# Shaping a helical minibinder against a HicA toxin

The binder covers a patch of β-strands and an adjoining loop on a type II toxin-antitoxin system HicA family toxin from a Nitrospirota bacterium.

Target sequence: MAKLRDLLAFLRAKGWSEYRHENGSHRVWGHPDGRQITIAIHPGKEIDRPTLAKILKQAGYSLKEFWNR

Starting binder, 84 residues: SKRRRRFRALAKFLIEIFKSGKGRKSFARAIINRMKSPRELDEFVNIFEEEIEKAIRKGKISKRQARRLIRIVKRIVRRAKRRM

The predicted pose of the binder on its target:
Amino acid sequence: MAKLRDLLAFLRAKGWSEYRHENGSHRVWGHPDGRQITIAIHPGKEIDRPTLAKILKQAGYSLKEFWNR
Amino acid sequence: SKRRRRFRALAKFLIEIFKSGKGRKSFARAIINRMKSPRELDEFVNIFEEEIEKAIRKGKISKRQARRLIRIVKRIVRRAKRRM
């Protein structure tokens, strides 16, 4: 399990920024190199490991990189 | 070219975070960290203006927003050139 705040801080440290909200809890994030990802945000909930791994993989990172931050 | 593609991606990134009203503090760093020379800065400004025109046509930003963003980027580029 991981806190949303920690995931977002990790992404910001890697150069990602939030662009906009989309349907419901979906947030679009972008990188200066042109990549984009969409993150489903559920207020008040920690992120389970499968969801965390999926988001990190989309951004090009591993769980190991995240935990070694 | 690879550099032009990178500069287009950076331009689109800056337009998007400008629209959100967030992240203006990082504009200078994003530009300066990715440019190696005054020539690259000039090339970026040209590409940035092209992307701005596309964004206006697509309705993503207004002409007023575009003028403001161009002014910000050109100020950053001028300052960066003085330090090279």

The target's strands present S17, Y19 and G30, with E18, R20 and H21 nearby, and the loop holds P32 and D33. None of these binders was made or tested, so every structure and outcome is a prediction. Each design mutates the working design, the best so far.

## The first helix and the target's strands

Binder E16 touches target Y19, and binder I17 touches target S17 and Y19. What does E16S/I17L do?

The design is predicted to bind far more weakly and is dropped. It has no reliable pose, so contacts cannot explain the loss or assign it to either mutation.

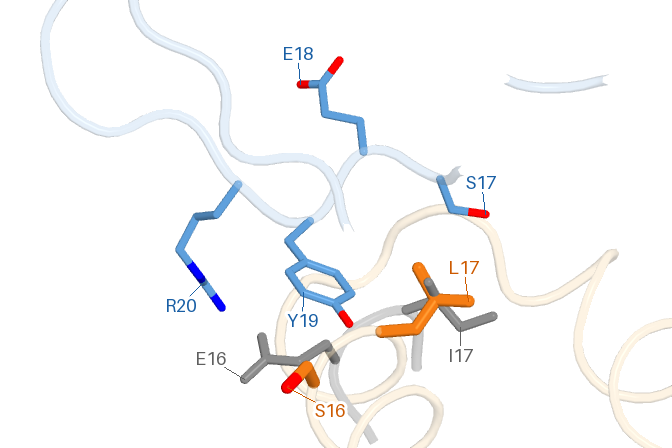
E16S/I17L near target S17 and Y19, with old side chains gray, new ones orange and target residues blue. Dashes in these pictures mark polar contacts in a single prediction; the text goes by what most predictions agree on, which may be fewer bonds.

Binder L10 rests on target P32, with a hydrogen bond between their backbones, while binder F13 spans target S17, Y19 and G30 through P32. How does L10Y/F13Y fare?

The predicted effect is strongly negative, and the starting design stays. No dependable pose emerges. Burying tyrosine hydroxyls without partners may be costly here.

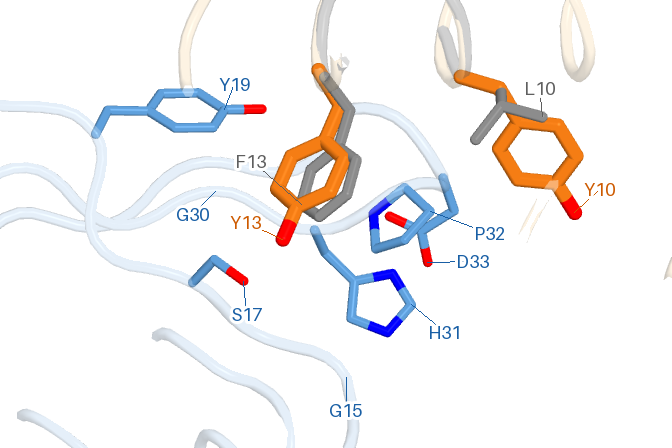
L10Y/F13Y laid onto the earlier pose, near target Y19, G30 and P32.

Binder I17 meets target S17 and Y19, and K22, in a binder loop, only grazes target E18. What follows from I17L/K22R?

This is expected to be a stronger binder, and it becomes the working design. Leucine keeps both contacts, while arginine lies against target E18 and forms a salt bridge. Its longer reach plausibly helps, though the mutations are not tested separately.

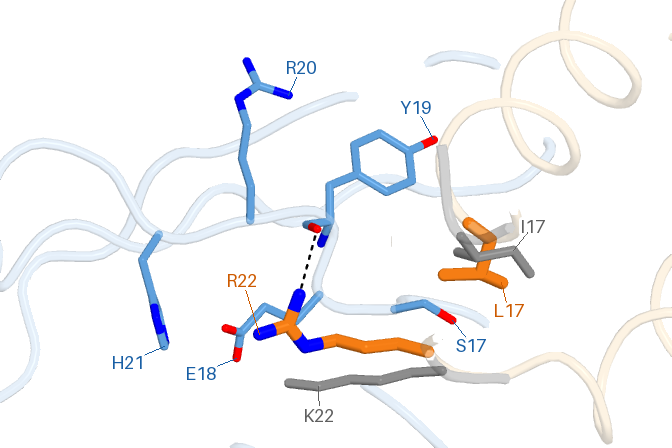
I17L/K22R beside target S17, E18 and Y19.

Binder F13 still spans the patch from target S17 to P32, and binder E16 now touches target Y19 and forms a salt bridge with target R20. What about F13W/E16D?

Predicted binding is much weaker, so neither mutation is kept. Tryptophan gains a hydrogen bond to the backbone of target G30 but leaves S17. The shorter aspartate keeps target Y19 and loses the bridge. These losses, or the larger ring, may outweigh the new bond.

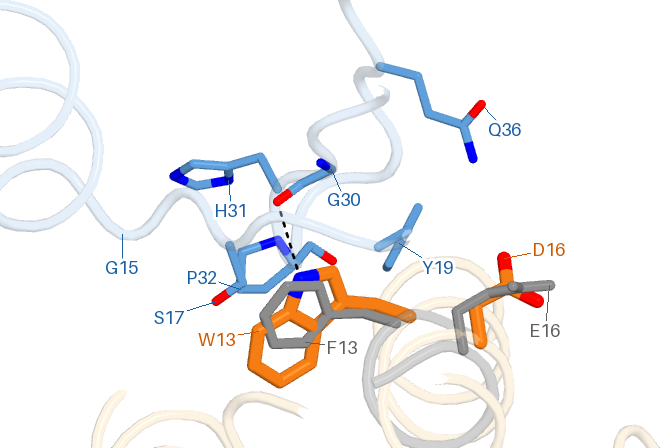
F13W/E16D beside target S17, Y19 and G30.

Binder A9 contacts target D33, and binder R22 pairs with target E18. What is the effect of A9V/R22L?

The predicted effect is negative, and the working design stands. Valine only brushes target G34 and Q36, and the new leucine finds no lasting partner. The binder shifts, losing its backbone hydrogen bond to target P32. Giving up this bond and the salt bridge probably contributes.

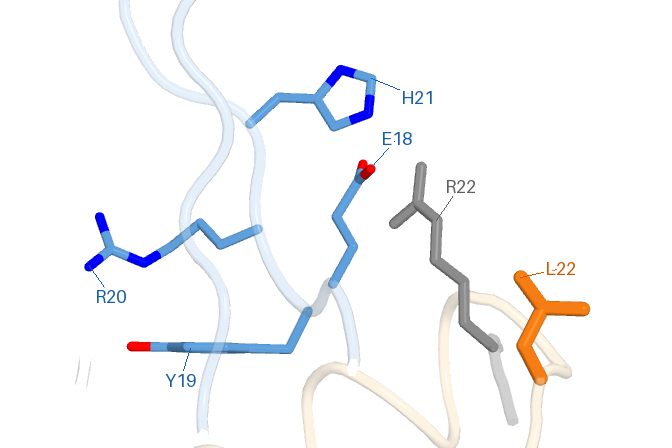
R22L near target E18 and H21.

Binder L17 lies on target S17 and Y19, while binder R22 holds target E18. How does L17F/R22T compare?

It is expected to be a far weaker binder and is discarded. Its placement is uncertain, but the ring may crowd the strand, and short, neutral threonine cannot form a salt bridge.

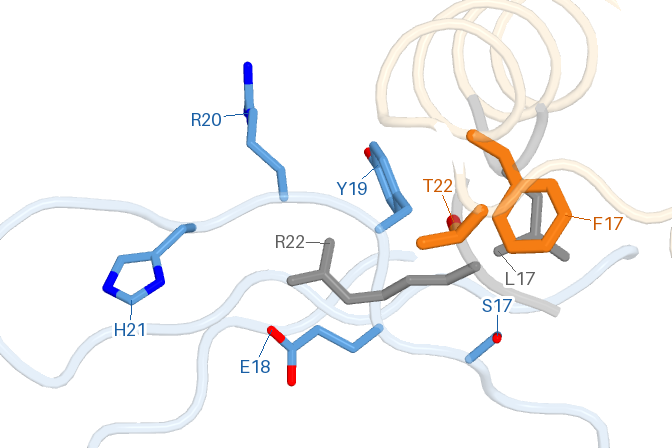
L17F/R22T near target S17, E18 and Y19.

## The helices around the target's loop

Binder L10 and F13 both touch target P32, with F13 also covering the strands, while binder I31 makes no consistent contact. What happens with L10I/F13M/I31A?

The design is predicted to bind more tightly, and all three mutations carry forward. In a shifted pose, isoleucine covers target P32 through G34, methionine meets target Y19, G30 and G34, and alanine reaches target P32. Binder F27 gains target S17 and G30, and binder R6 gains target D33, although binder A9 and R22 lose their partners. Smaller side chains at 13 and 31 may let the second helix settle closer, but no single mutation can take the credit.

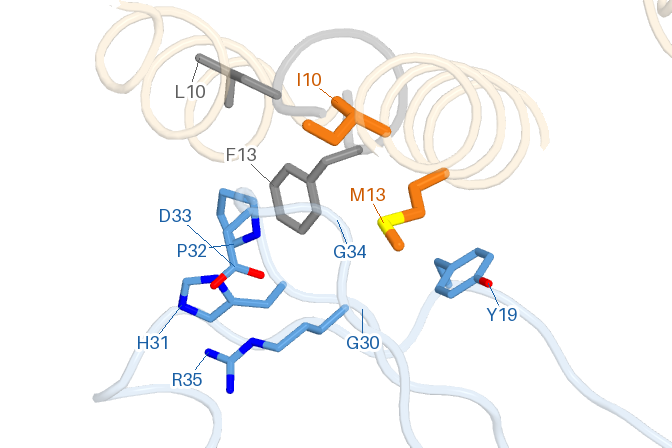
L10I/F13M beside target Y19, G30, P32 and G34.

Binder L17 now touches target Y19, and binder A31 sits against target P32. What does L17F/A31M bring?

The predicted effect is strongly negative, so both mutations are dropped. Phenylalanine keeps target Y19, and the new methionine spreads over target G30 through P32. But the pose moves: binder I10 leaves target D33 and G34, and binder M13 leaves target G30. The added bulk seems to displace other contacts.

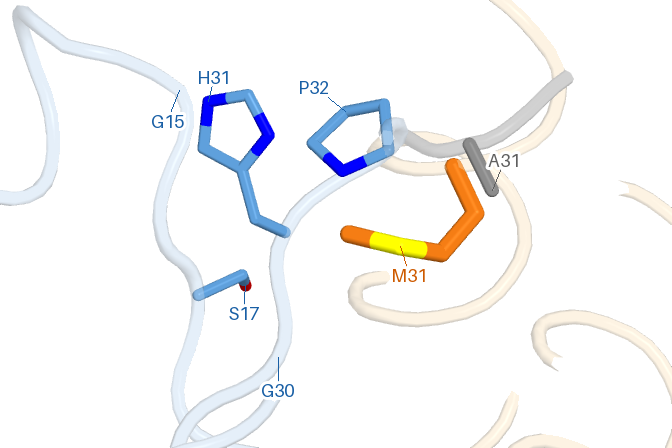
A31M near target G30, H31 and P32, with the old binder laid onto the new pose.

Binder M13 and L17 share target Y19, and M13 also covers target G30 and G34. How does M13Q/L17I do?

It is predicted to bind much more weakly and is set aside. No trustworthy pose appears. A polar amide may suit this surface poorly, and isoleucine's branching may fit less well than leucine's.

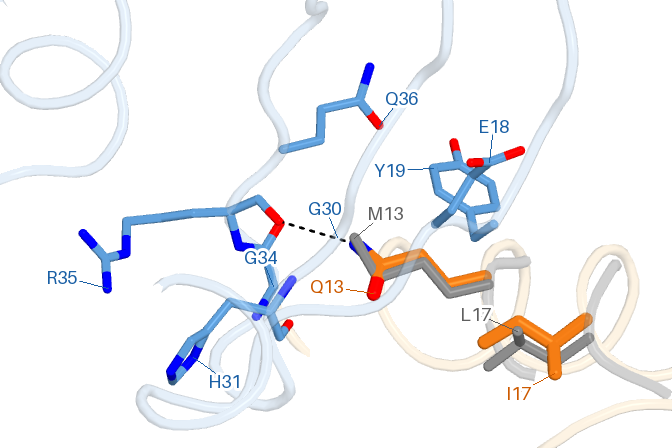
M13Q/L17I near target Y19, G30 and G34.

Binder R6 leans on target D33, while binder R24 has no regular partner on the target. What comes of R6I/R24G?

The predicted effect is positive, making this the working design. Isoleucine only skims target D33 and G34, and glycine gains no lasting contact, so the contacts do not explain the gain.

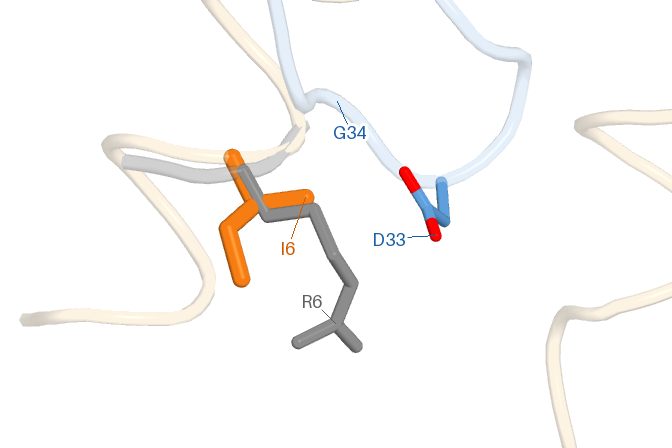
R6I beside target D33 and G34.

## The contact face and its surroundings

Neither binder S26 nor binder K63 steadily touches the target. What does S26E/K63R change?

Predicted binding is about the same, and the working design is retained. The new side chains also lack lasting contacts, which probably explains the indifference.

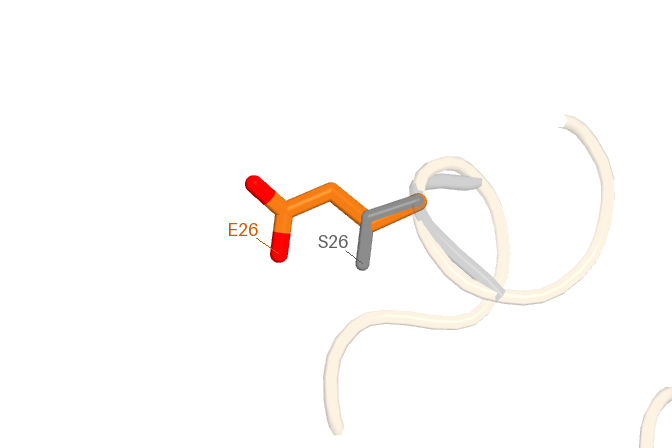
S26E, with no target residue close enough to draw.

Binder L17 covers target S17 and Y19, and binder A31 meets target P32. What happens with L17P/A31G?

A much weaker binder is expected, and the pair is dropped. There is no reliable pose. Both positions are helical, and proline breaks a helix's hydrogen bonding while glycine loosens its backbone, so the fold may suffer.

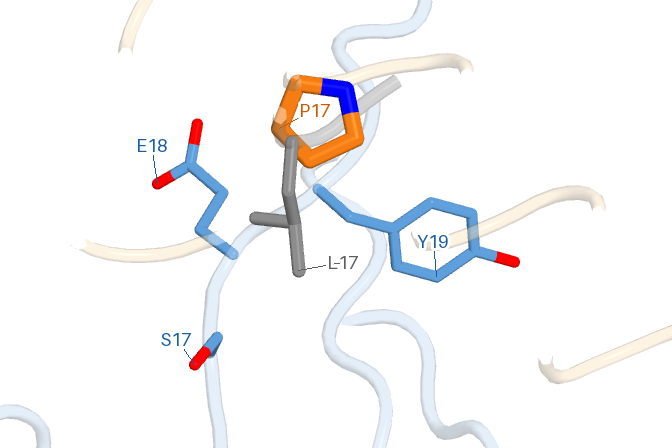
L17P laid onto the earlier pose, near target S17 and Y19.

Binder M13 lies across target Y19, G30 and G34, with binder A31 on target P32. How does M13L/A31W fare?

This design is predicted to bind far more weakly and is not kept. Its position on the target is unresolved. As with A31M, bulk at 31 is a likely obstacle, though leucine may also fit less well than flexible methionine.

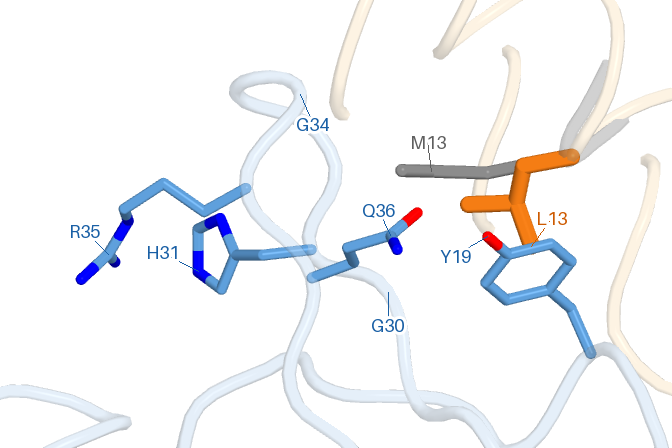
M13L laid onto the earlier pose, near target Y19, G30 and G34.

Binder I10 covers target P32 through G34, and binder F27 covers target S17 and G30 through P32. What does I10D/F27L do?

The predicted effect is strongly negative, leaving the working design in place. No convincing pose is found. Aspartate may repel target D33, and leucine may cover less of the strands than a ring does.

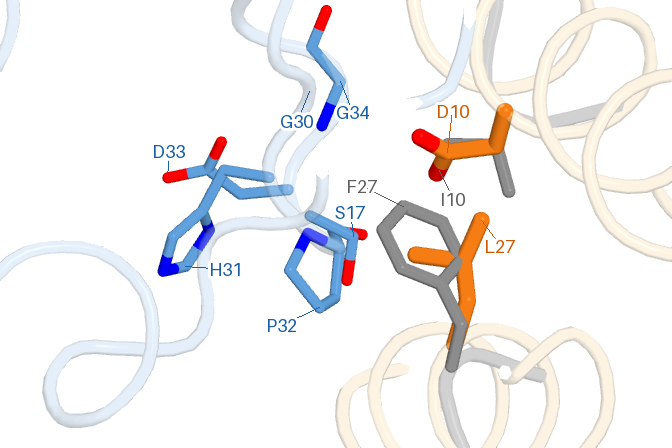
I10D/F27L laid onto the earlier pose, near target S17, P32 and D33.

Binder M13 contacts target Y19, G30 and G34, while binder R22 now hydrogen-bonds to target H21 and the backbone of target E18. What follows from M13N/R22L?

It is expected to be a far weaker binder, so neither mutation stays. Asparagine keeps only target Y19, and leucine just grazes target E18. Binder I10 loses target D33, binder R34 loses its salt bridge to that residue, and binder F27 leaves target S17. Reduced nonpolar cover and lost hydrogen bonds probably loosen the wider interface.

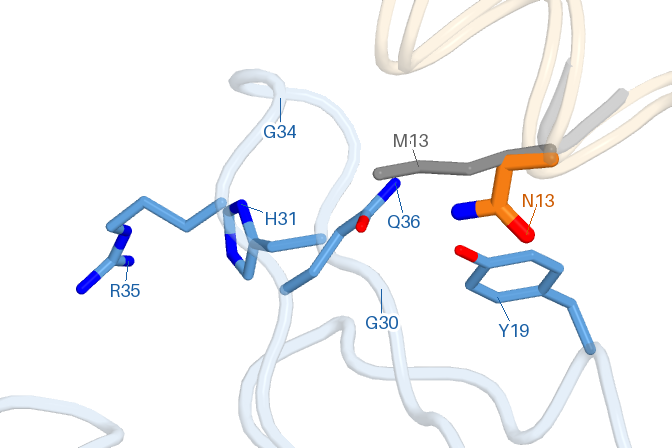
M13N near target Y19, G30 and G34.

Binder E16 touches target Y19, and binder P38 has no sustained target contact. What is the effect of E16A/P38K?

The predicted effect is roughly neutral, and the working design stays. Alanine still reaches target Y19, and lysine finds no steady partner. In this pose, the charge at 16 appears dispensable.

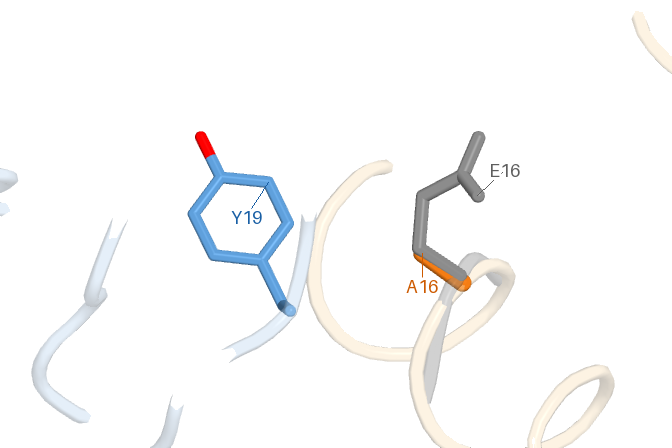
E16A beside target Y19.

## The whole interface

The best design carries R6I/L10I/F13M/I17L/K22R/R24G/I31A and is predicted to bind far more tightly than the start.

Its sequence: SKRRRIFRAIAKMLIELFKSGRGGKSFARAAINRMKSPRELDEFVNIFEEEIEKAIRKGKISKRQARRLIRIVKRIVRRAKRRM

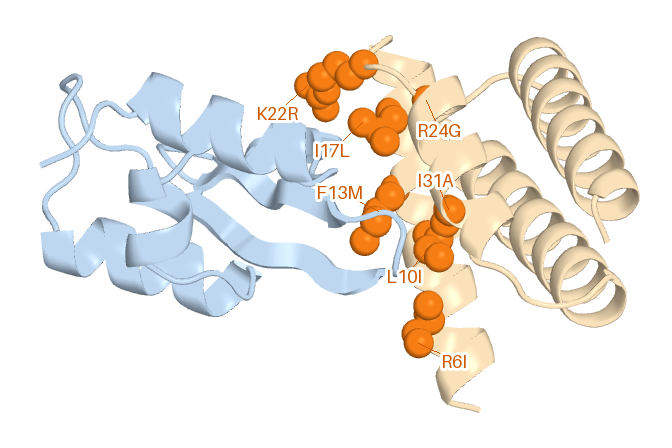
The final complex, with the target pale blue, the binder pale orange and mutated side chains as orange spheres.

The predictions favor a closely fitted nonpolar face: binder I10 over target P32 through G34, flexible M13 across target Y19, G30 and G34, L17 on target S17 and Y19, aromatic F27 between target S17 and P32, and small A31 against target P32. Arginines supply the polar contacts, with binder R22 hydrogen-bonding to target E18 and H21 and binder R34 forming a salt bridge with target D33. Binder position 16 accepts glutamate or alanine.

They disfavor designs with negative charge at binder position 10, polar or oversized side chains at 13, phenylalanine or proline at 17, leucine or threonine at 22, leucine at 27, and glycine or bulk at 31. Because the mutations come in groups, each of these single-position preferences is an inference.